Mutating a minibinder against a Halobacteria histone acetyltransferase

The target was a histone acetyltransferase from Halobacteria, possibly one domain of it: MRQCDGFPLGGVPIVRTLVKQREGLGETMPSSVPIDEPFPSQLYIDASRLRNALEWFDFDDPAYDPIPVLHIEDEFVLSDGHTRAFLAHLAGATTIEIVPDPDQQELNIPLYRECVDWCRNESVTQVADLAGRVVSRDTFLEQWVARCQASPLYDEG

The starting binder was: DFEKEFEKFLKSLKKAKNKKEVLKAFAEFIESFDSVNPELQLVLENILLKILEKEESEEEEEEKEQ

Backbone model:
Amino acid sequence: MRQCDGFPLGGVPIVRTLVKQREGLGETMPSSVPIDEPFPSQLYIDASRLRNALEWFDFDDPAYDPIPVLHIEDEFVLSDGHTRAFLAHLAGATTIEIVPDPDQQELNIPLYRECVDWCRNESVTQVADLAGRVVSRDTFLEQWVARCQASPLYDEG
Amino acid sequence: DFEKEFEKFLKSLKKAKNKKEVLKAFAEFIESFDSVNPELQLVLENILLKILEKEESEEEEEEKEQ
């Protein structure tokens, strides 16, 4: 059963981290922050995604997967999970659970920085600021996704 | 038509029993539009927050007057 998939034990980052933290669950970052601290990286909430999330979200006992974040220039940036964070806000949460984005080495960091700057320019700097920005799926695609794809930085990532 | 969809939204809000049903009605209403209107969104946000605050615990008691 233990077939070598061409993955020797000398695989430095994965083996050392997992083995050291196996009993303690390998956590290297704080897991809870004030909900007003992470910066949004999108201007809108997709109403279709919001409606789908309401099928499982419990306002009396919110339980959701930790929110993936990037750490850019000493700031936490939401890389995904804006709908989950928004629902937590509506439920009255003062803190949220975060985790370093597991795919961060594959993400287009310069584009995320530009998205955060666009949000700042419209005074969207925390999860609560998304409350006036729930839009239809079509508007989300036309006004946000297409905007991101038109950035010169999109092709460089 | 905005007025038609808004009246449908208001009827759904009157039937809503909890936060989840309020948010579903809100999301369905928003899906009826293909444009971003900041003034309308702000008005709807304030209405949504007021409804969620009221429905937290005592909405059923006020409606069961008999």

All the structures here, and all the gains and losses in binding, were computational estimates rather than measurements.

Step 1 put A27I and D34N into the binder, which likely made it far better than the starting design. On helix 2, A27 had touched only target R51, whereas I27 also reached A47 and L50. In the following loop, D34 had sat near the like charge of target D138, and neutral N34 instead hydrogen bonded to target S136 and T139. Fuller packing and relief of repulsion were both plausible causes, though their shares couldn't be separated. Both mutations were carried forward.

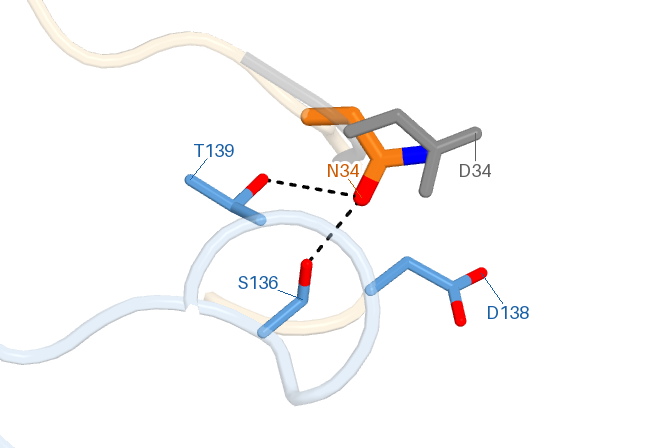
D34N, with the old side chain in gray, the new one in orange, and target S136, D138 and T139 in blue. The close-ups each come from a single predicted structure, whose polar contacts are dashed; the description keeps to bonds found in a majority of the models.

In terms of predicted binding, step 2, with I30Y, V36Y and Q41D, was a large setback from the running best. Binder I30 had rested on target V134 and V135, V36 had nestled among target Y44, V135, T139 and Q143, and Q41 had hydrogen bonded to target R133. The variant couldn't be placed reliably, so crowding by the tyrosines was only a guess.

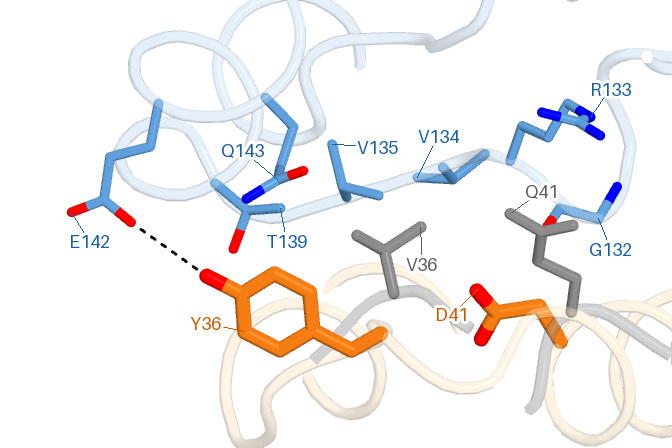
V36Y and Q41D near target G132, R133, V135, T139 and Q143.

The binder with S35H and Q41L, step 3, was predicted to underperform the running best badly. Loop position 35 only grazed target T139 with either side chain. On helix 3, leucine gave up the glutamine's packing against target G132 and R133 and couldn't replace its hydrogen bond. Binder N34 also traded its side-chain hydrogen bonds for a backbone one, suggesting a wider loosening of polar contacts.

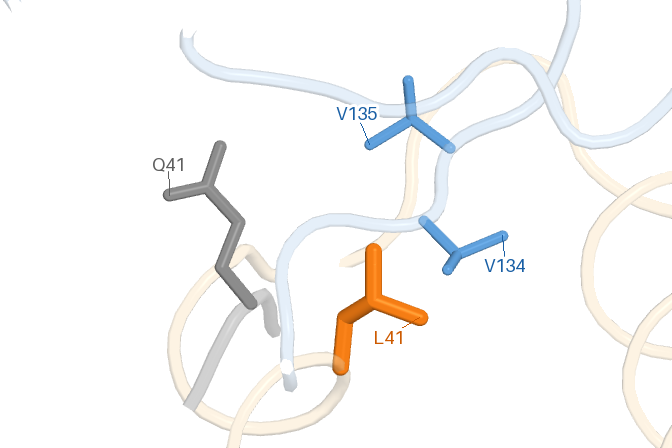
Q41L beside target V134 and V135, with the old binder laid onto the new pose.

Step 4 assessed Q41R with L44V, and the variant was computed to bind much less strongly than the running best. V44 made closer contact with target G132, but R41 brought a positive charge up to target R133. That repulsion may have outweighed the packing, and binder N34 lost its hydrogen bond to target T139 as well.

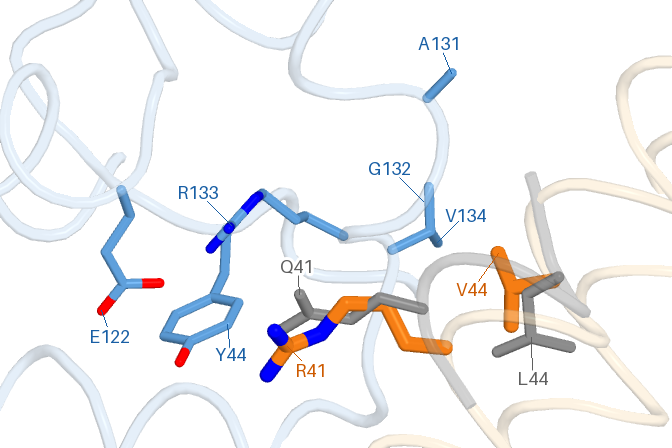
Q41R and L44V with target A131, G132, R133 and V134.

E31T and L48W in step 5 gave what was likely a far poorer binder than the running best. E31 had formed a salt bridge with target R51, and L48 had lain against target A131. No dependable pose emerged. Threonine couldn't supply the charge for that bridge, and tryptophan may have been too bulky.

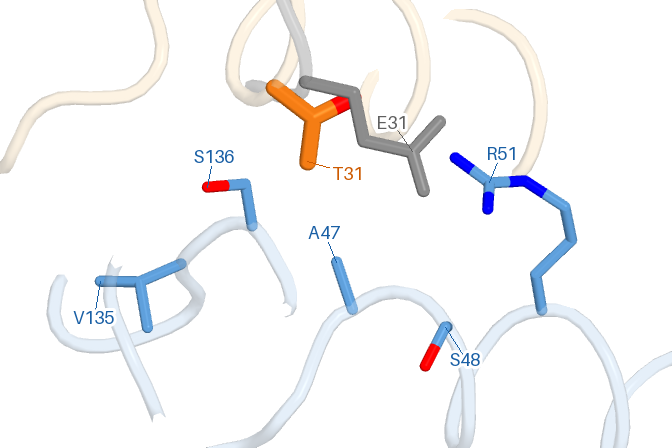
E31T with target A47, S48, R51 and S136.

For modelled binding, E28Y, E31F and Q41R in step 6 were a large loss relative to the running best. Binder E28 had only brushed target R51, so the likelier culprits were the removal of the E31 salt bridge and the return of arginine near target R133. The variant's placement was too uncertain to check either idea.

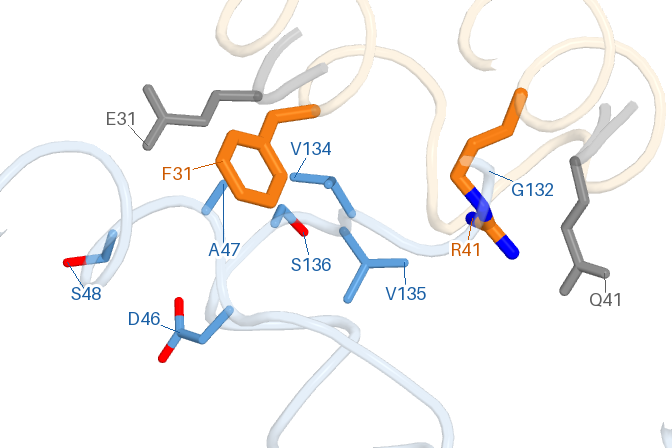
E31F and Q41R near target A47, S48, G132 and V134, with the variant laid onto the earlier design's pose.

With I27Y, E31F and N34H, the step 7 binder was expected to fall far short of the running best. The pose shifted, and Y27 lay against target L50 and L90, away from A47 and R51. F31 packed against target A47, R51 and V134, while binder E28 took over the salt bridge. H34 kept none of the asparagine's hydrogen bonds. The rings found surfaces to touch, apparently at the cost of the earlier fit.

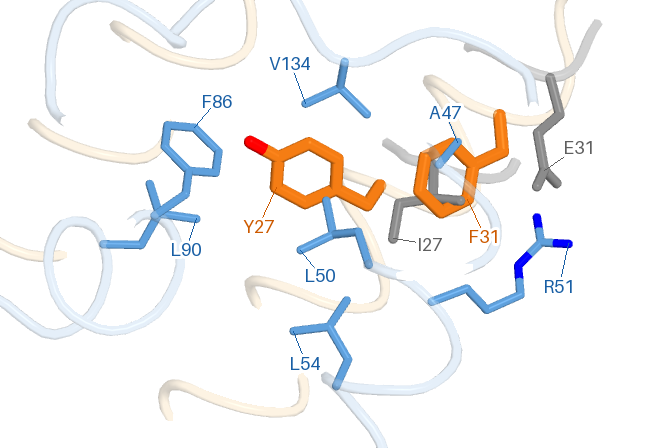
I27Y and E31F among target A47, L50, R51, L90 and V134.

Step 8 tested E28L with L48V, and predicted binding was much weaker than for the running best. Neither new residue held a steady contact, whereas E28 had skimmed target R51 and L48 had reached target A131. Valine was probably too short for that gap. Binder V36 also came off target Y44, and N34 lost its side-chain hydrogen bonds.

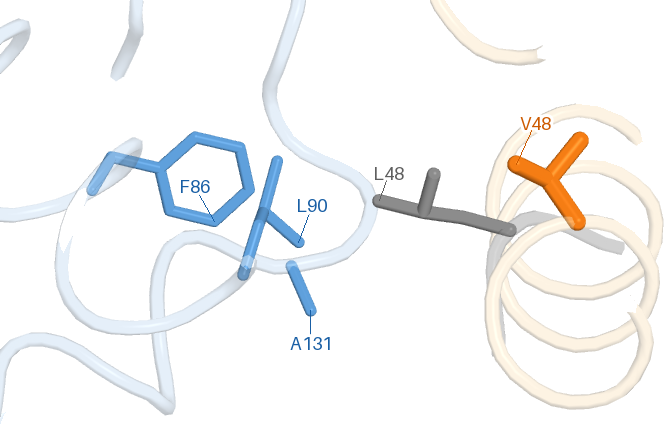
L48V with target F86, L90 and A131.

Step 9 introduced L13F, K19L and E45K, likely making a better binder than the running best. Position 13 on helix 1 had no steady target contact either way, position 19 stayed on target F59, and position 45 stayed on target A131. Leucine may have suited the F59 ring better than a charged lysine. Elsewhere, binder E31 picked up target S136 and binder L48 picked up target L90. No mutation could be credited alone, and all three joined the running best.

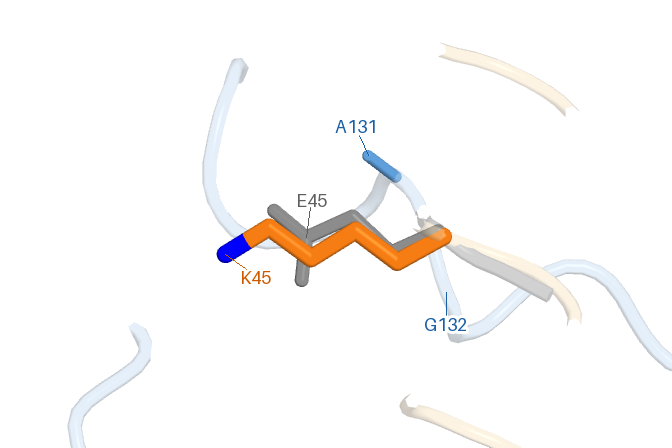
E45K beside target A131 and G132.

In computed binding, step 10, N34E with V36A, was a big move backward from the new running best. E34 hydrogen bonded to target T139, which N34 had by then been holding through its backbone, but it put an acid back near target D138. Alanine lost the valine's contacts with target Y44, V135, T139 and Q143, probably leaving the loop poorly anchored.

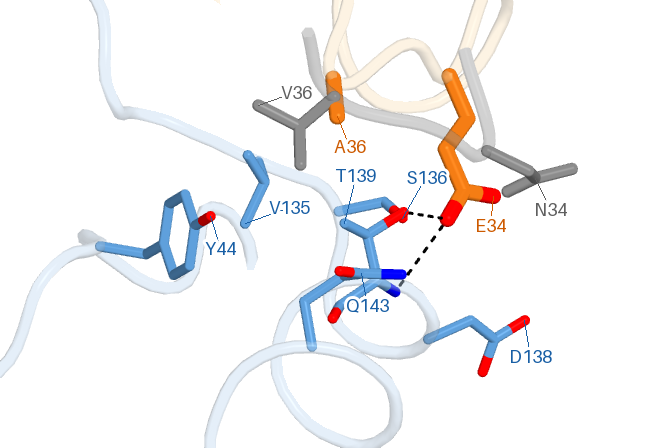
N34E and V36A with target Y44, V135, D138, T139 and Q143.

The binder with L19Y and L44G, step 11, was predicted to trail the running best by a wide margin. Y19 still lay on target F59, and L44 had made only glancing contacts, so the local contacts explained little. Glycine may have destabilized helix 3, where binder Q41 lost its packing against target R133.

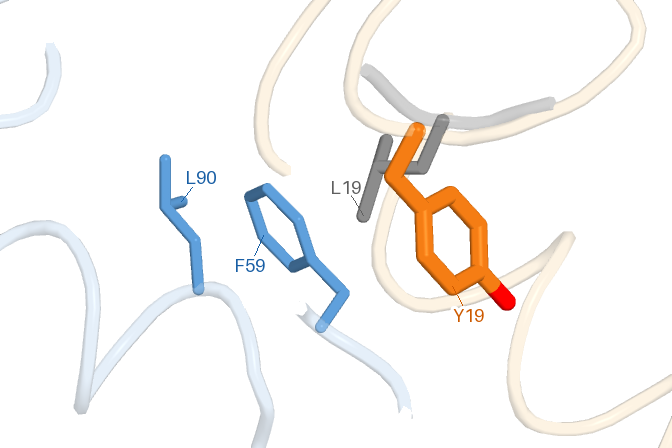
L19Y near target F59 and L90.

Step 12 examined E28Y, E31D and F33Y, and the variant was expected to bind far more weakly than the running best. Beforehand, E28 had been marginal, E31 had paired with target R51, and the F33 backbone had hydrogen bonded to target S136. A shorter acid might have reached R51 less comfortably, but without a trustworthy pose the cause stayed open.

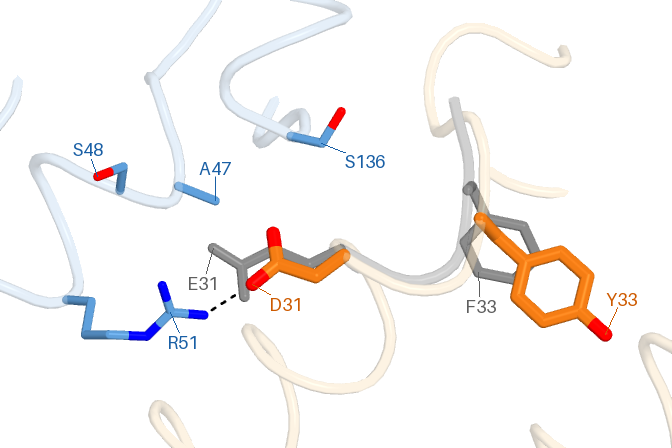
E31D and F33Y with target A47, S48, R51 and S136.

K24L, V36S and L52F in step 13 likely left the binder much poorer than the running best. L24 kept contact with target L54 but couldn't form the lysine's salt bridge to target E55. Small, polar S36 left target Y44 and V135 and hardly met T139 and Q143. Since position 52 stayed on target L90, those losses seemed the better explanation.

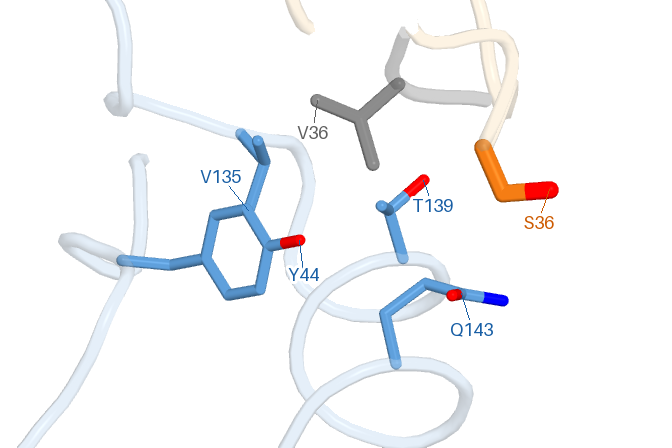
V36S among target Y44, V135, T139 and Q143.

As for predicted binding, S35A with L48F in step 14 was a steep decline from the running best. Position 35 lost its backbone hydrogen bond to target T139. F48 kept target A131 and exchanged L90 for F86 and V134, while binder Q41 slipped off target R133. Alanine has the same backbone groups as serine, so the lost bond hinted at a small repositioning.

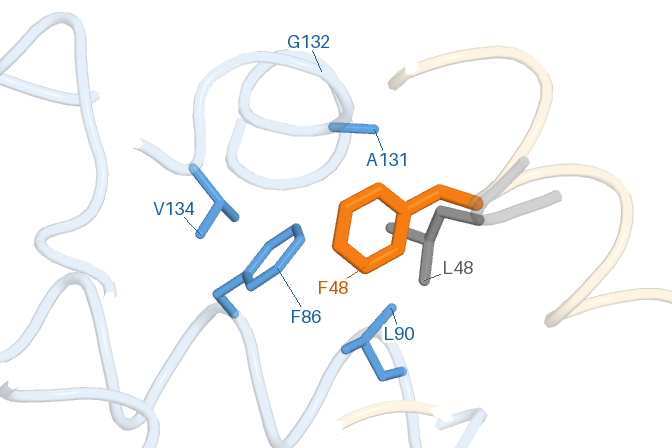
L48F with target F86, L90, A131 and V134.

The step 15 binder, with K14E, S35I and Q41L, was modelled as underperforming the running best. Position 14 made no lasting target contact before or after. I35 lost the backbone hydrogen bond to target T139, and L41 only skimmed target G132, R133 and V135. As in step 3, greasier side chains at 35 and 41 brought no firmer packing of their own.

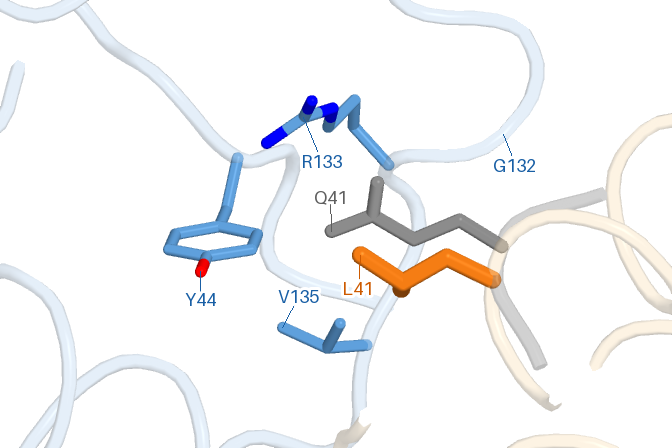
Q41L near target Y44, G132, R133 and V135.

Step 16 assessed I30V with Q41D, and the variant was predicted to bind less strongly than the running best. V30 retained target V134 and V135, but D41 only just reached target G132 and R133. An acid beside arginine might have looked attractive, yet no salt bridge appeared, perhaps because aspartate was too short.

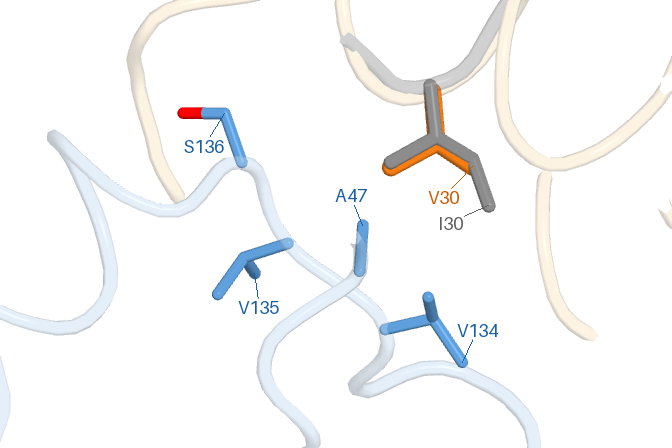
I30V with target A47, V134, V135 and S136.

K20R and E31D in step 17 made a binder that was likely far poorer than the running best. R20 preserved the hydrogen bonds to the backbone of target L54 and F57, and D31 preserved the salt bridge to target R51. However, the shorter acid no longer touched target A47 and S136, and binder Q41 came away from target G132 and R133. Side-chain length and shape appeared to matter even with both charges conserved.

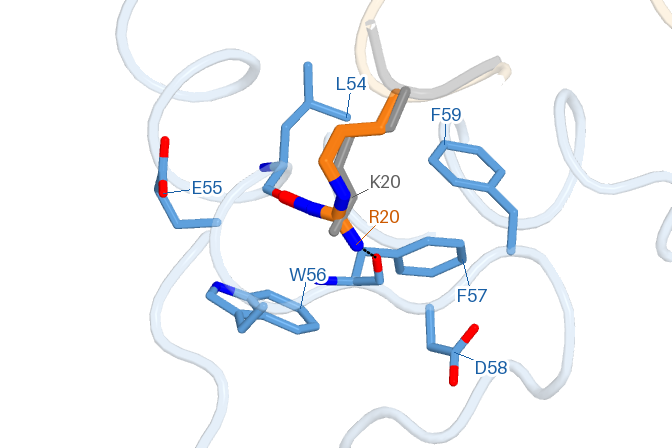
K20R beside target L54, E55, F57 and F59.

In expected binding, L23Y with E28P in step 18 was a major loss against the running best. L23 had occupied a hydrophobic patch formed by target L54, F59 and L90. The variant had no reliable bound arrangement. Tyrosine may have overfilled the patch, and proline, which lacks a backbone NH, could have disrupted helix 2.

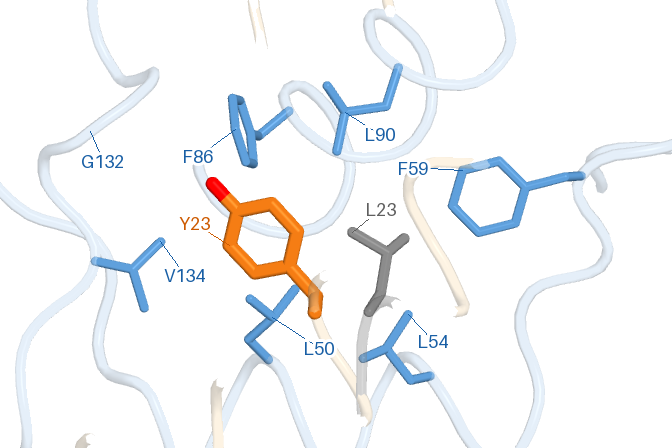
L23Y among target L50, L54, F59, F86 and L90.

The binder with L19V and K20W, step 19, was predicted to do far worse than the running best. L19 had covered target F59, and K20 had hydrogen bonded to the backbone of target L54 and F57. Valine offered less reach and tryptophan lacked the lysine's flexible amine, though the pose was too uncertain to show what either did.

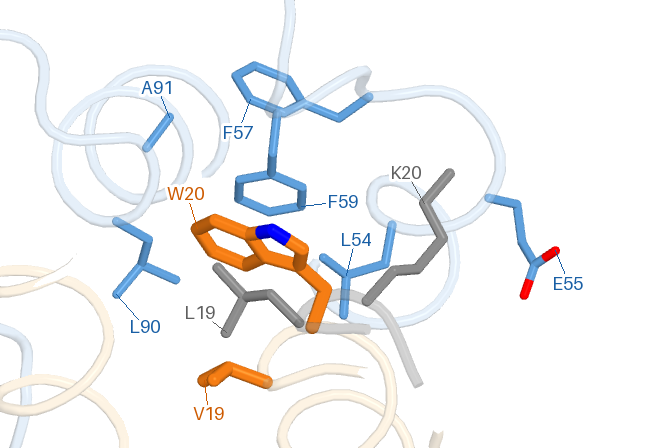
K20W and L19V near target L54, F57, F59 and L90.

The best design overall came from step 9 and carried L13F, K19L, A27I, D34N and E45K. Its interface was confidently modelled, and it was predicted to bind far better than the start.

Its sequence was: DFEKEFEKFLKSFKKAKNLKEVLKAFIEFIESFNSVNPELQLVLKNILLKILEKEESEEEEEEKEQ

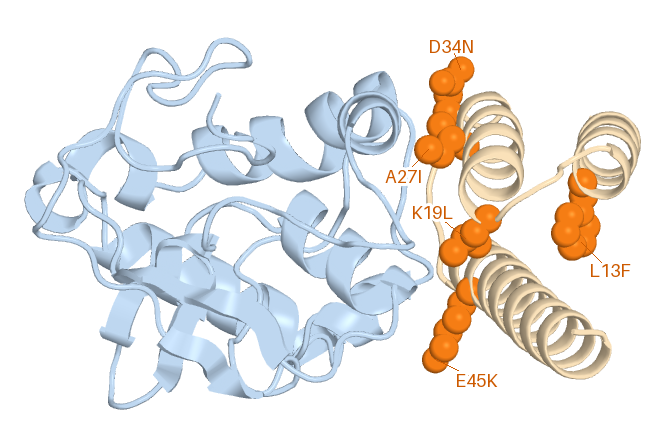
The whole final complex, with the target in pale blue, the binder in pale orange and side chains that differ from the start as orange spheres.

Against this target, the predictions favored medium-sized aliphatic side chains at the binder's packing positions: L19 and L23 around target F59, I27 against target A47, L50 and R51, I30 on target V134 and V135, V36 by target Y44, and L48 and L52 on target L90. Around these they favored K20 for hydrogen bonds to the target backbone, K24 and E31 for salt bridges to target E55 and R51, and neutral amides at 34 and 41, with the backbone of binder residues 33 to 35 bonding to target S136 and T139.

The predictions disfavored designs with an acid near target D138, a base near target R133, shorter side chains at binder positions 31, 36 or 48, aromatic replacements at the packing positions, or glycine or proline within a helix. Because every step combined mutations, each of these preferences was an inference from changes made together.